Interviewer: The target is the ATP synthase epsilon chain: MLKIKIITKNKTIESNLEANSIIMPTTLGPAGVLNNHDNMVILLNVGIAVVECVNEKRKYLIKNGVCKILNNSITLLCDNCETKEEINIKQAKMDKEKYQKEVDQININKDEYQKSYKKLEEAKFKIMMMEN

The starting minibinder is: MSEKEKELKKEAKKVFRVYVDIVKESELPEKLIEALGFDQVSVKSNPKVKKLMAKLSRLLVEAVVEKKEESLEELQKILDE

Modelled complex:
């Protein structure tokens, strides 16, 4: 089984979560990890990480971070990590509307577009987390 | 330096930059460094990339754990190159 550690700069979210698999949002797209995966380090992107435990699935909204895979030990070091209970759905819906308008601006420059687009994606994932 | 090696080093620096940014903002950076242990993981089998990762990891420990300002300056310089 996989042993998963999820850490942010301020706290440990999961210290030793046993799981059959994890699907992570990476900069190269979603990545699935099972037992005996190659050792590597990966950049995480904004999205939902899904951990398949024996009797349940756990979901974590990840903003940015890095992931180390060493043997069957997986460590996620995240800038931020939120569970369903931590998400403010009203604020997420307001954020989605706000950042959609910013992304749609005709004169938005490249840097502002990328910042607003990432925030828009985060808001959409928060809503998605709450709808399932 | 080959194009492949240059790309591998660039990718290693990207990973390390994110790692450093998170560790710098932590109240207990030593625990994060111990928990993640990047010095034990090869991004690729390339010896020069391994050497770069080892150097970056050593500088991070010196900067954050031993509070050596010179090491922090060198770390930032390498990552910005």
């Amino acid at each position: 089984m996989l042993k998963i550690k999820i850490i942010t700069k301020n706290k440990t979210i999961e210290s030793n979560l046993e799981a059959n698999s994890i699907i992570m949002p990476t900069t190269l797209g979603p990545a699935g990890v099972l037992n005996n995966h190659d050792n590597m380090v990966i950049l995480l992107n904004v999205g939902i990480a899904v951990v398949e435990c024996v009797n349940e699935k756990r979901k974590y909204l990840i903003k940015n971070g890095v992931c180390k895979i060493l043997n069957n030990s997986i460590t996620l070091l995240c800038d931020n990590c939120e569970t369903k209970e931590e998400i403010n759905i009203k604020q997420a819906k307001m954020d989605k509307e706000k950042y959609q308008k910013e992304v749609d601006q005709i004169n938005i420059n490249k840097d502002e577009y990328q910042k607003s687009y990432k925030k828009l994606e985060e808001a959409k994932f928060k809503i998605m987390m709450m709808e399932n | 330096m080959s194009e492949k090696e240059k790309e591998l080093k660039k990718e290693a620096k990207k990973v390390f930059r994110v790692y450093v940014d998170i560790v710098k903002e932590s109240e207990l950076p030593e625990k994060l460094i111990e928990a993640l242990g990047f010095d034990q993981v090869s991004v690729k089998s390339n010896p020069k990339v391994k050497k770069l990762m080892a150097k970056l990891s050593r500088l991070l420990v010196e900067a954050v754990v031993e509070k050596k300002e010179e090491s922090l300056e060198e770390l930032q310089k390498i990552l910005d190159e």

Designer: All structures and outcomes here are computed predictions, and none is measured.

Interviewer: What do the binder mutations V15L and G37D do? Val15 lies against target Val41 and Leu43, while Gly37 grazes target Lys68.

Designer: The variant ranks better and becomes the running best. Leu15 keeps target Val41 and trades Leu43 for Ile42 and Val66, while Asp37 still only grazes Lys68. Binder Tyr19 also reaches target Val66, and the backbone of binder Ala35 hydrogen-bonds to target Lys68. The longer leucine may cover these nonpolar strands more fully, though either mutation could contribute.

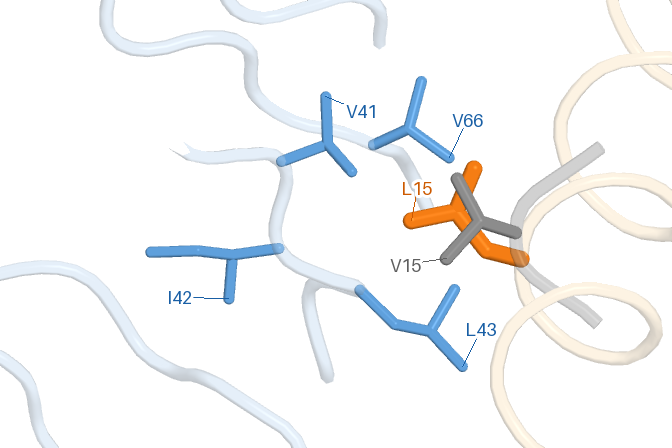
V15L is shown with the old side chain gray, the new one orange, and target Val41, Ile42, Leu43 and Val66 blue. Only one of the repeated predictions is pictured each time, with dashes for its possible hydrogen bonds; the text goes by what most predictions agree on, which may be fewer bonds.

Interviewer: What about changing that leucine again with L15I, alongside K55E in the third helix, which has no lasting target contact?

Designer: The ranking is about the same, so neither is kept. Ile15 touches target Leu43 in place of Ile42, and Glu55 stays off the interface. The patch seems to accept either isomer.

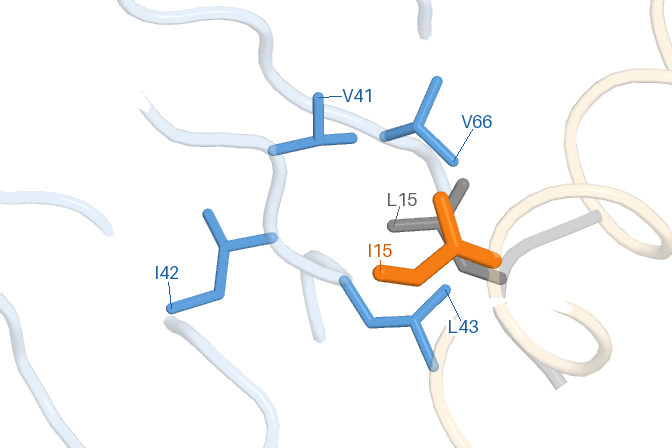
L15I is shown beside target Val41, Ile42, Leu43 and Val66.

Interviewer: And K14R with E25A, in the first helix? Lys14 brushes target Leu43, and Glu25 forms a salt bridge with target Lys9 while lying near target Asp79.

Designer: Predicted affinity hardly moves, and the running best stands. Arg14 rests against target Leu43 and Ala25 against target Lys9, while binder Phe38 loses target Val66. Removing the glutamate takes away both an attraction and a repulsion, which may cancel.

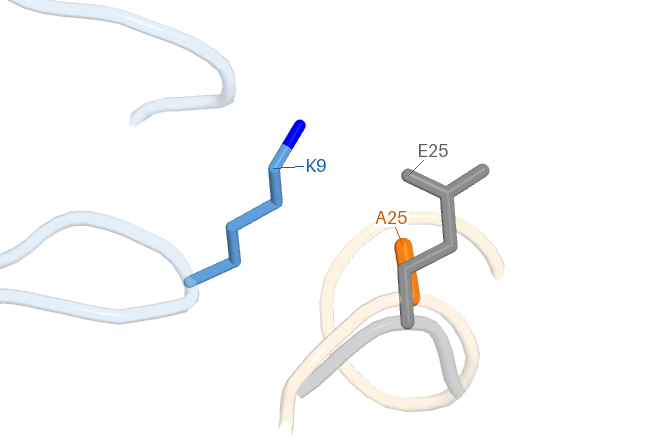
E25A is shown beside target Lys9.

Interviewer: How do K14P, I22A and K44L fare? Lys14 has that light contact, Lys44 has no stable one, and Ile22 nestles against target Lys9, Leu77, Cys78 and Asp79.

Designer: The variant ranks far worse, with no reliable placement on the target. Proline may disrupt the first helix, and alanine removes much of a well-packed side chain. Either could account for the loss.

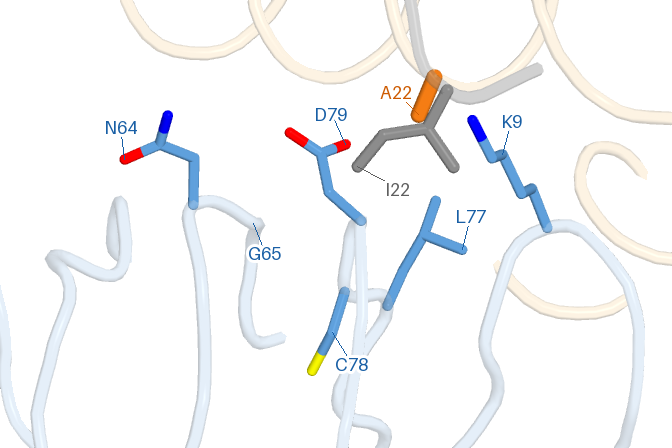
I22A is shown with target Lys9, Asn64, Gly65, Leu77, Cys78 and Asp79.

Interviewer: Take V18N, Q40W and V41W. Val18 contacts target Leu43, Gly65 and Val66. In the binder's long loop, Gln40 skims target Leu70, and binder Val41 meets target Met40, Val41 and Lys68.

Designer: Predicted binding is much weaker, and the arrangement of the complex becomes uncertain. Asparagine puts a polar amide on a nonpolar patch, and the tryptophans may crowd the loop, but their effects can't be separated.

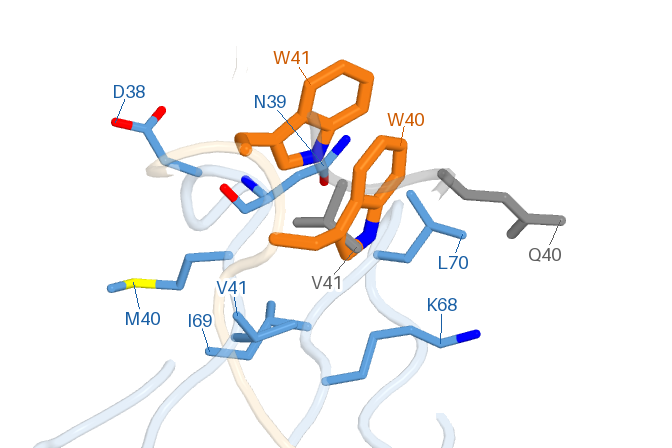
V41W and Q40W are overlaid on the earlier pose, near target Asn39, Met40, Val41, Lys68 and Leu70.

Interviewer: What of Y19W, I22E and Q40I? Tyr19 touches target Val66 and Leu77, Ile22 sits against target Lys9 and Leu77 through Asp79, and Gln40 is peripheral.

Designer: Predicted affinity decreases sharply, leaving no trustworthy contacts to read. One plausible cause is that glutamate replaces hydrophobic packing with a negative charge beside target Asp79, though the other mutations may hurt too.

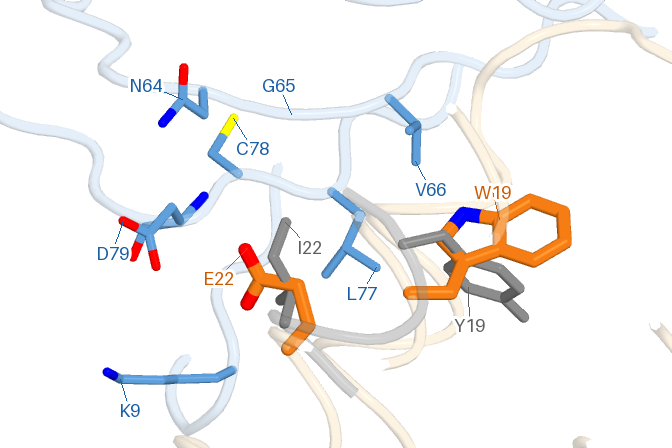
I22E and Y19W are overlaid on the earlier pose, near target Lys9, Val66, Leu77, Cys78 and Asp79.

Interviewer: What happens with A35E and L36F, where the second helix ends? Ala35 has its backbone hydrogen bond to target Lys68, and Leu36 lies on target Thr75 and Leu77.

Designer: Predicted binding is stronger, and both mutations join the running best. Glu35 lies along target Lys5 and Ile7, forming a salt bridge with the lysine. Phe36 keeps the leucine's partners and adds target Val66, Cys67 and Lys68, with a backbone hydrogen bond to Lys68. Binder Phe38 loses target Val66, but the broad ring and the new charge pair may outweigh that.

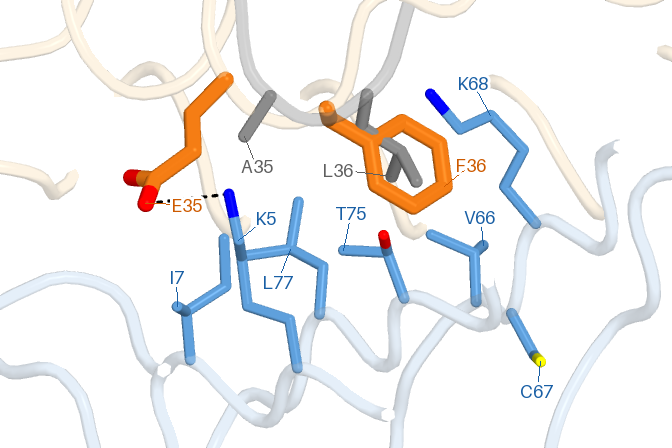
L36F and A35E are shown with target Lys5, Ile7, Val66, Cys67, Lys68, Thr75 and Leu77.

Interviewer: How about L15I, E25D and E27D? Leu15 now touches target Val41 and Ile42, Glu25 pairs with target Lys9, and Glu27 contacts target Asn10, including through a backbone hydrogen bond.

Designer: The ranking is essentially unchanged, and none carries forward. Ile15 again exchanges target Ile42 for Leu43. Both shorter aspartates only just reach target Lys9, and Asp27 merely brushes target Asn10, suggesting that these polar contacts add little.

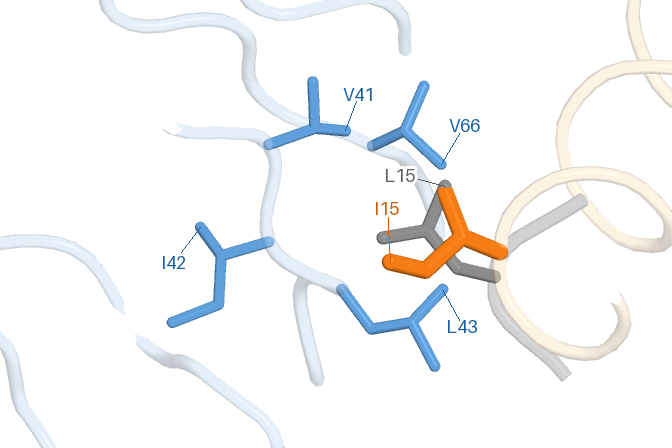
L15I is shown against target Val41, Ile42, Leu43 and Val66.

Interviewer: Consider V18L, L32V and F36N. Val18 sits on target Leu43, Gly65 and Val66, Leu32 on target Lys9 and Leu77, and Phe36 spans the target strands carrying Val66 and Leu77.

Designer: This ranks far worse, and the binder has no dependable docked position. Replacing the aromatic ring with a small polar amide probably sacrifices packing, although the two aliphatic swaps may share the blame.

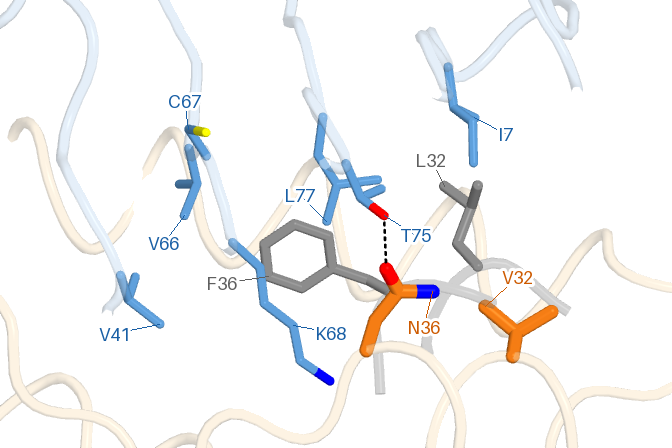
F36N and L32V are shown with target Ile7, Val41, Val66, Cys67, Lys68, Thr75 and Leu77.

Interviewer: What if that same ring is changed by F36P, together with Y19F, where the tyrosine leans on target Leu77?

Designer: There is a large decrease in predicted affinity, and no convincing complex emerges. Proline cannot cover the strands as phenylalanine does, and it constrains the loop backbone. That is a likely cause, but losing the tyrosine hydroxyl could also matter.

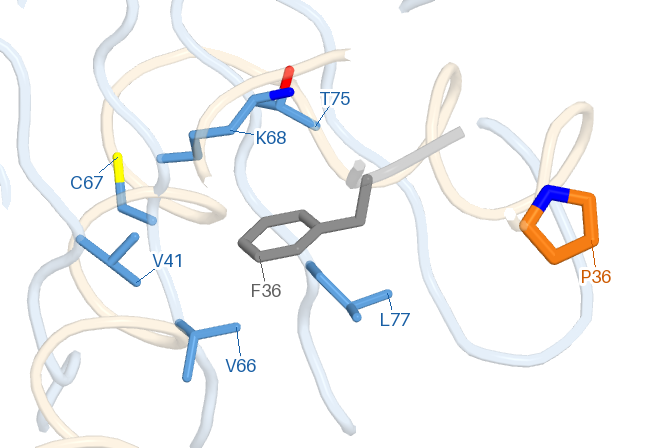
F36P is overlaid on the earlier pose, near target Val41, Val66, Cys67, Lys68, Thr75 and Leu77.

Interviewer: And D37G with E81S? Asp37 lightly touches target Lys68, while Glu81, at the binder's end, has no consistent partner.

Designer: The variant ranks level with the running best, which keeps Asp37. Glycine makes the same faint contact, and Ser81 stays uninvolved. The aspartate appears to contribute little in this setting.

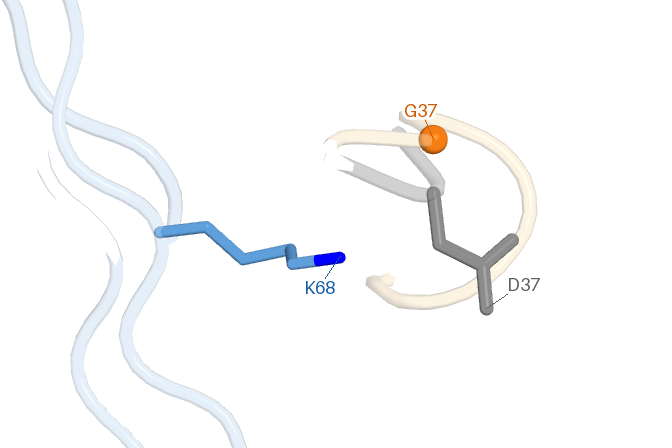
D37G is shown beside target Lys68.

Interviewer: What comes of E25W and V41Q? Glu25 has its salt bridge to target Lys9, and binder Val41 rests against target Val41 and Lys68.

Designer: Predicted binding is far weaker, with no well-defined way of docking. Earlier variants tolerate alanine or aspartate at binder position 25, so the salt bridge alone is an unlikely explanation. Tryptophan's bulk or a polar glutamine in the valine's place seems more plausible.

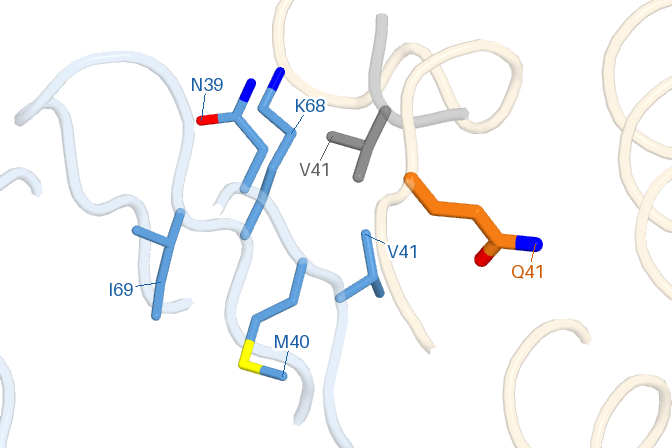
Binder V41Q is shown with target Asn39, Met40, Val41, Lys68 and Ile69.

Interviewer: Suppose L15I comes with V43Q and K44F. Leu15 contacts target Val41 and Ile42. In the loop, Val43 grazes target Asn39, and Lys44 makes no lasting contact.

Designer: Predicted affinity increases greatly, making this the running best. Ile15 lies on target Val41 and Leu43. Gln43 meets target Met40 and Val41 and hydrogen-bonds to that valine's backbone, while Phe44 covers the same valine. Elsewhere in the loop, binder Asp37 gains a salt bridge and Asp39 a backbone hydrogen bond, both to target Lys68, and binder Ser42 bonds to the backbone of target Asn39. Since earlier variants with L15I rank level, the loop mutations probably drive the gain, though neither is isolated.

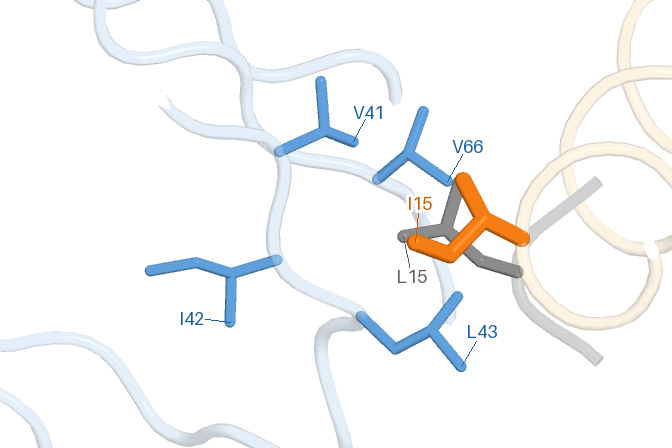
L15I is shown among target Val41, Ile42, Leu43 and Val66.

Interviewer: What do E27N and E35D change? Both glutamates now make only glancing contacts, Glu27 with target Lys9 and Asn10, and Glu35 with target Lys5, Ile7, Thr12 and Thr75.

Designer: Predicted binding holds about steady, so the glutamates stay. Asn27 settles against target Asn10 with a backbone hydrogen bond, and Asp35 forms a salt bridge with target Lys5. Competition from water may limit what such polar contacts are worth.

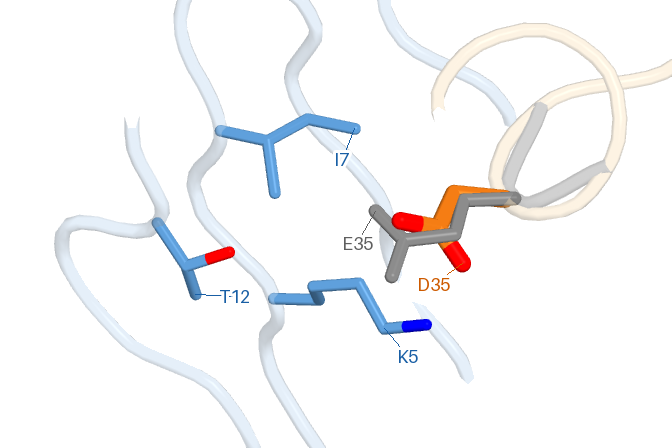
E35D is shown with target Lys5, Ile7 and Thr12.

Interviewer: How do L32F and F36Y compare? Leu32 touches target Lys9 and Leu77, and Phe36 covers target Val66, Cys67, Lys68, Thr75 and Leu77.

Designer: They rank far worse. Phe32 shifts from target Lys9 to Ile7, and Tyr36 hydrogen-bonds to the target backbone at Val66, Cys67, Lys68 and Thr75. Binder Glu27 and Glu35 gain polar contacts, but Ile22 loses target Lys9, and the Asp37 salt bridge and Asp39 hydrogen bond to target Lys68 disappear. The extra bulk may unseat neighbouring residues at a cost the new bonds cannot repay.

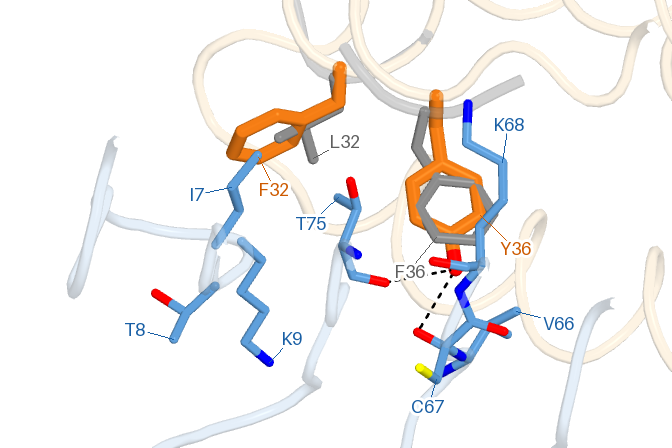
F36Y and L32F are shown with target Ile7, Lys9, Val66, Cys67, Lys68 and Thr75.

Interviewer: And I15Y, I22K and F38L? Ile15 sits on target Val41 and Leu43, Ile22 on target Lys9 and Leu77 through Asp79, and Phe38 on target Val41.

Designer: Predicted affinity decreases steeply. Tyr15 and Leu38 keep the same partners, while Lys22 gains a salt bridge with target Asp79 and leaves target Lys9. Binder Leu32 also leaves Lys9, and the same two loop links to target Lys68 vanish. A new charge pair apparently cannot make up for the altered fit, whichever mutation causes it.

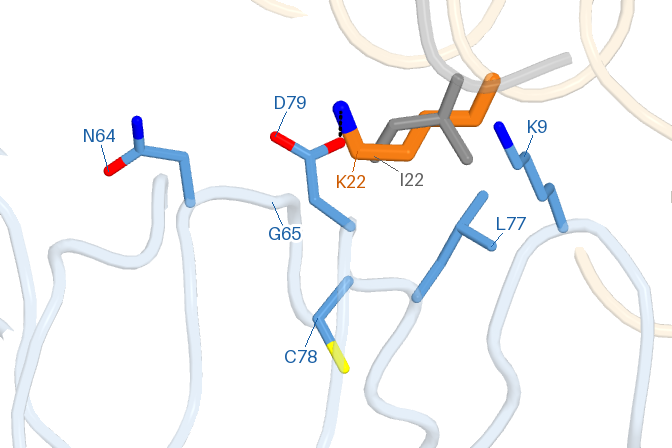
I22K is shown with target Lys9, Asn64, Gly65, Leu77, Cys78 and Asp79.

Interviewer: Within the loop, what about F38P and S42A? Phe38 touches target Val41, and Ser42 hydrogen-bonds to the backbone of target Asn39.

Designer: Predicted binding is weaker. Pro38 scarcely reaches target Val41, Ala42 has no stable contact, and binder Asp37 and Asp39 lose their bonds to target Lys68. The ring, the serine or both probably help hold the loop in place.

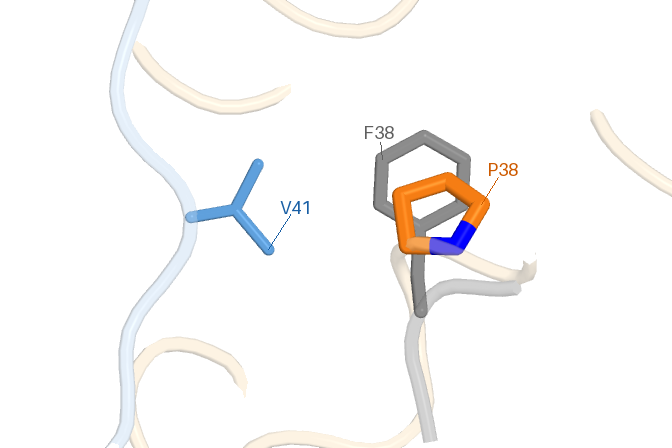
F38P is shown beside target Val41.

Interviewer: What follows from L32A with E35D? Leu32 rests on target Lys9 and Leu77, and Glu35 skims the target around Lys5 and Ile7.

Designer: The ranking barely shifts, and the running best stays. Ala32 drops out of contact, Asp35 pairs with target Lys5 and touches Ile7, and binder Glu27 gains a backbone hydrogen bond with target Lys9. Either the leucine is dispensable or these gains offset its loss.

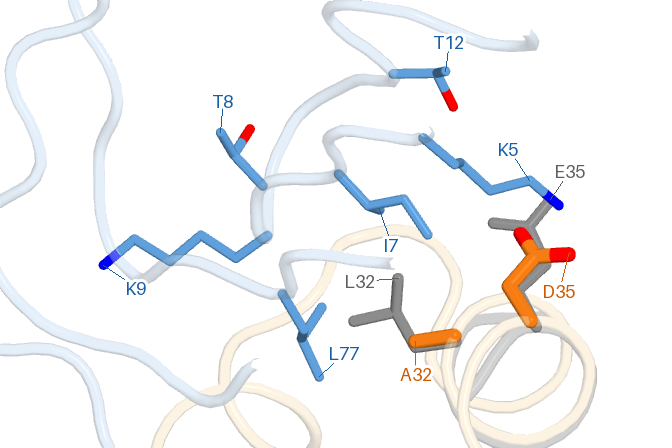
E35D and L32A are shown with target Lys5, Ile7, Thr8, Lys9, Thr12 and Leu77.

Interviewer: And Y19F with Q43H? Tyr19 contacts target Leu77, while Gln43 lies against target Met40 and Val41 and bonds to the valine's backbone.

Designer: The variant ranks far worse. Phe19 still reaches target Leu77, but His43 retains only target Met40. Binder Asp37 and Asp39 lose their bonds to target Lys68, although binder Glu35 gains bonds to target Lys5 and Lys68. Losing the glutamine's hydrogen bond may loosen the loop, but Y19F never appears alone and could contribute.

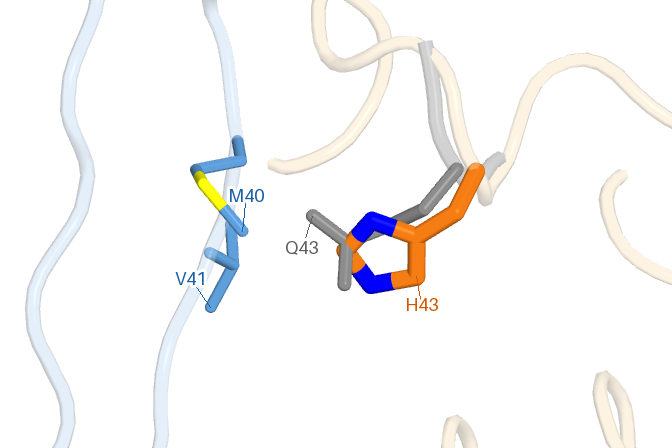
Q43H is shown with target Met40 and Val41.

Interviewer: Which design ranks best overall?

Designer: The one carrying V15I, A35E, L36F, G37D, V43Q and K44F, which ranks far better than the start and has a confidently predicted interface.

Its sequence is: MSEKEKELKKEAKKIFRVYVDIVKESELPEKLIEEFDFDQVSQFSNPKVKKLMAKLSRLLVEAVVEKKEESLEELQKILDE

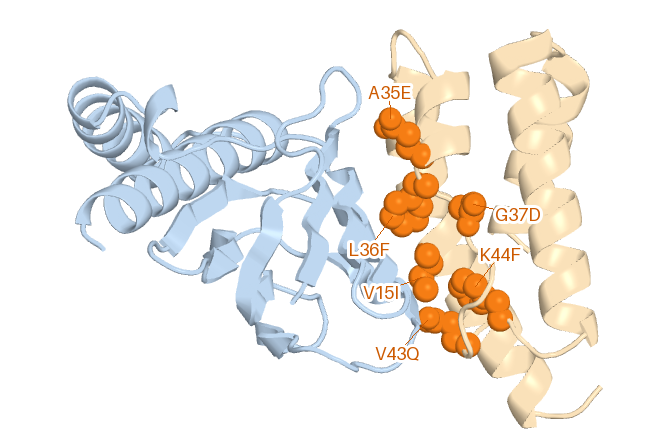
The whole final complex is shown with the target pale blue, the binder pale orange, and side chains that differ from the start as orange spheres.

Interviewer: What does this target want from a binder?

Designer: The predictions favor hydrophobic coverage of its strands. On the binder's first helix, that means isoleucine or leucine at 15 against target Val41, a compact valine at 18 against target Leu43 and Val66, and Tyr19 and Ile22 around target Leu77.

In the binder's long loop, they favor phenylalanine at 36 spanning the strands, and nonpolar Phe38, Val41 and Phe44 around target Val41. Polar residues appear to fasten that loop, with Ser42 and Gln43 bonding to the target backbone, and Asp37 and Asp39 engaging target Lys68.

Binder positions 25, 27 and 35 tolerate some smaller side chains. Because the mutations come in groups, the cautions are inferences, but the predictions disfavor polar or charged replacements at 18, 22, 36 and 41, extra bulk at 32 and 36 together, and proline in the contacting helix or loop. They also disfavor variants that gain a hydrogen bond or salt bridge while giving up the loop's hold on target Lys68.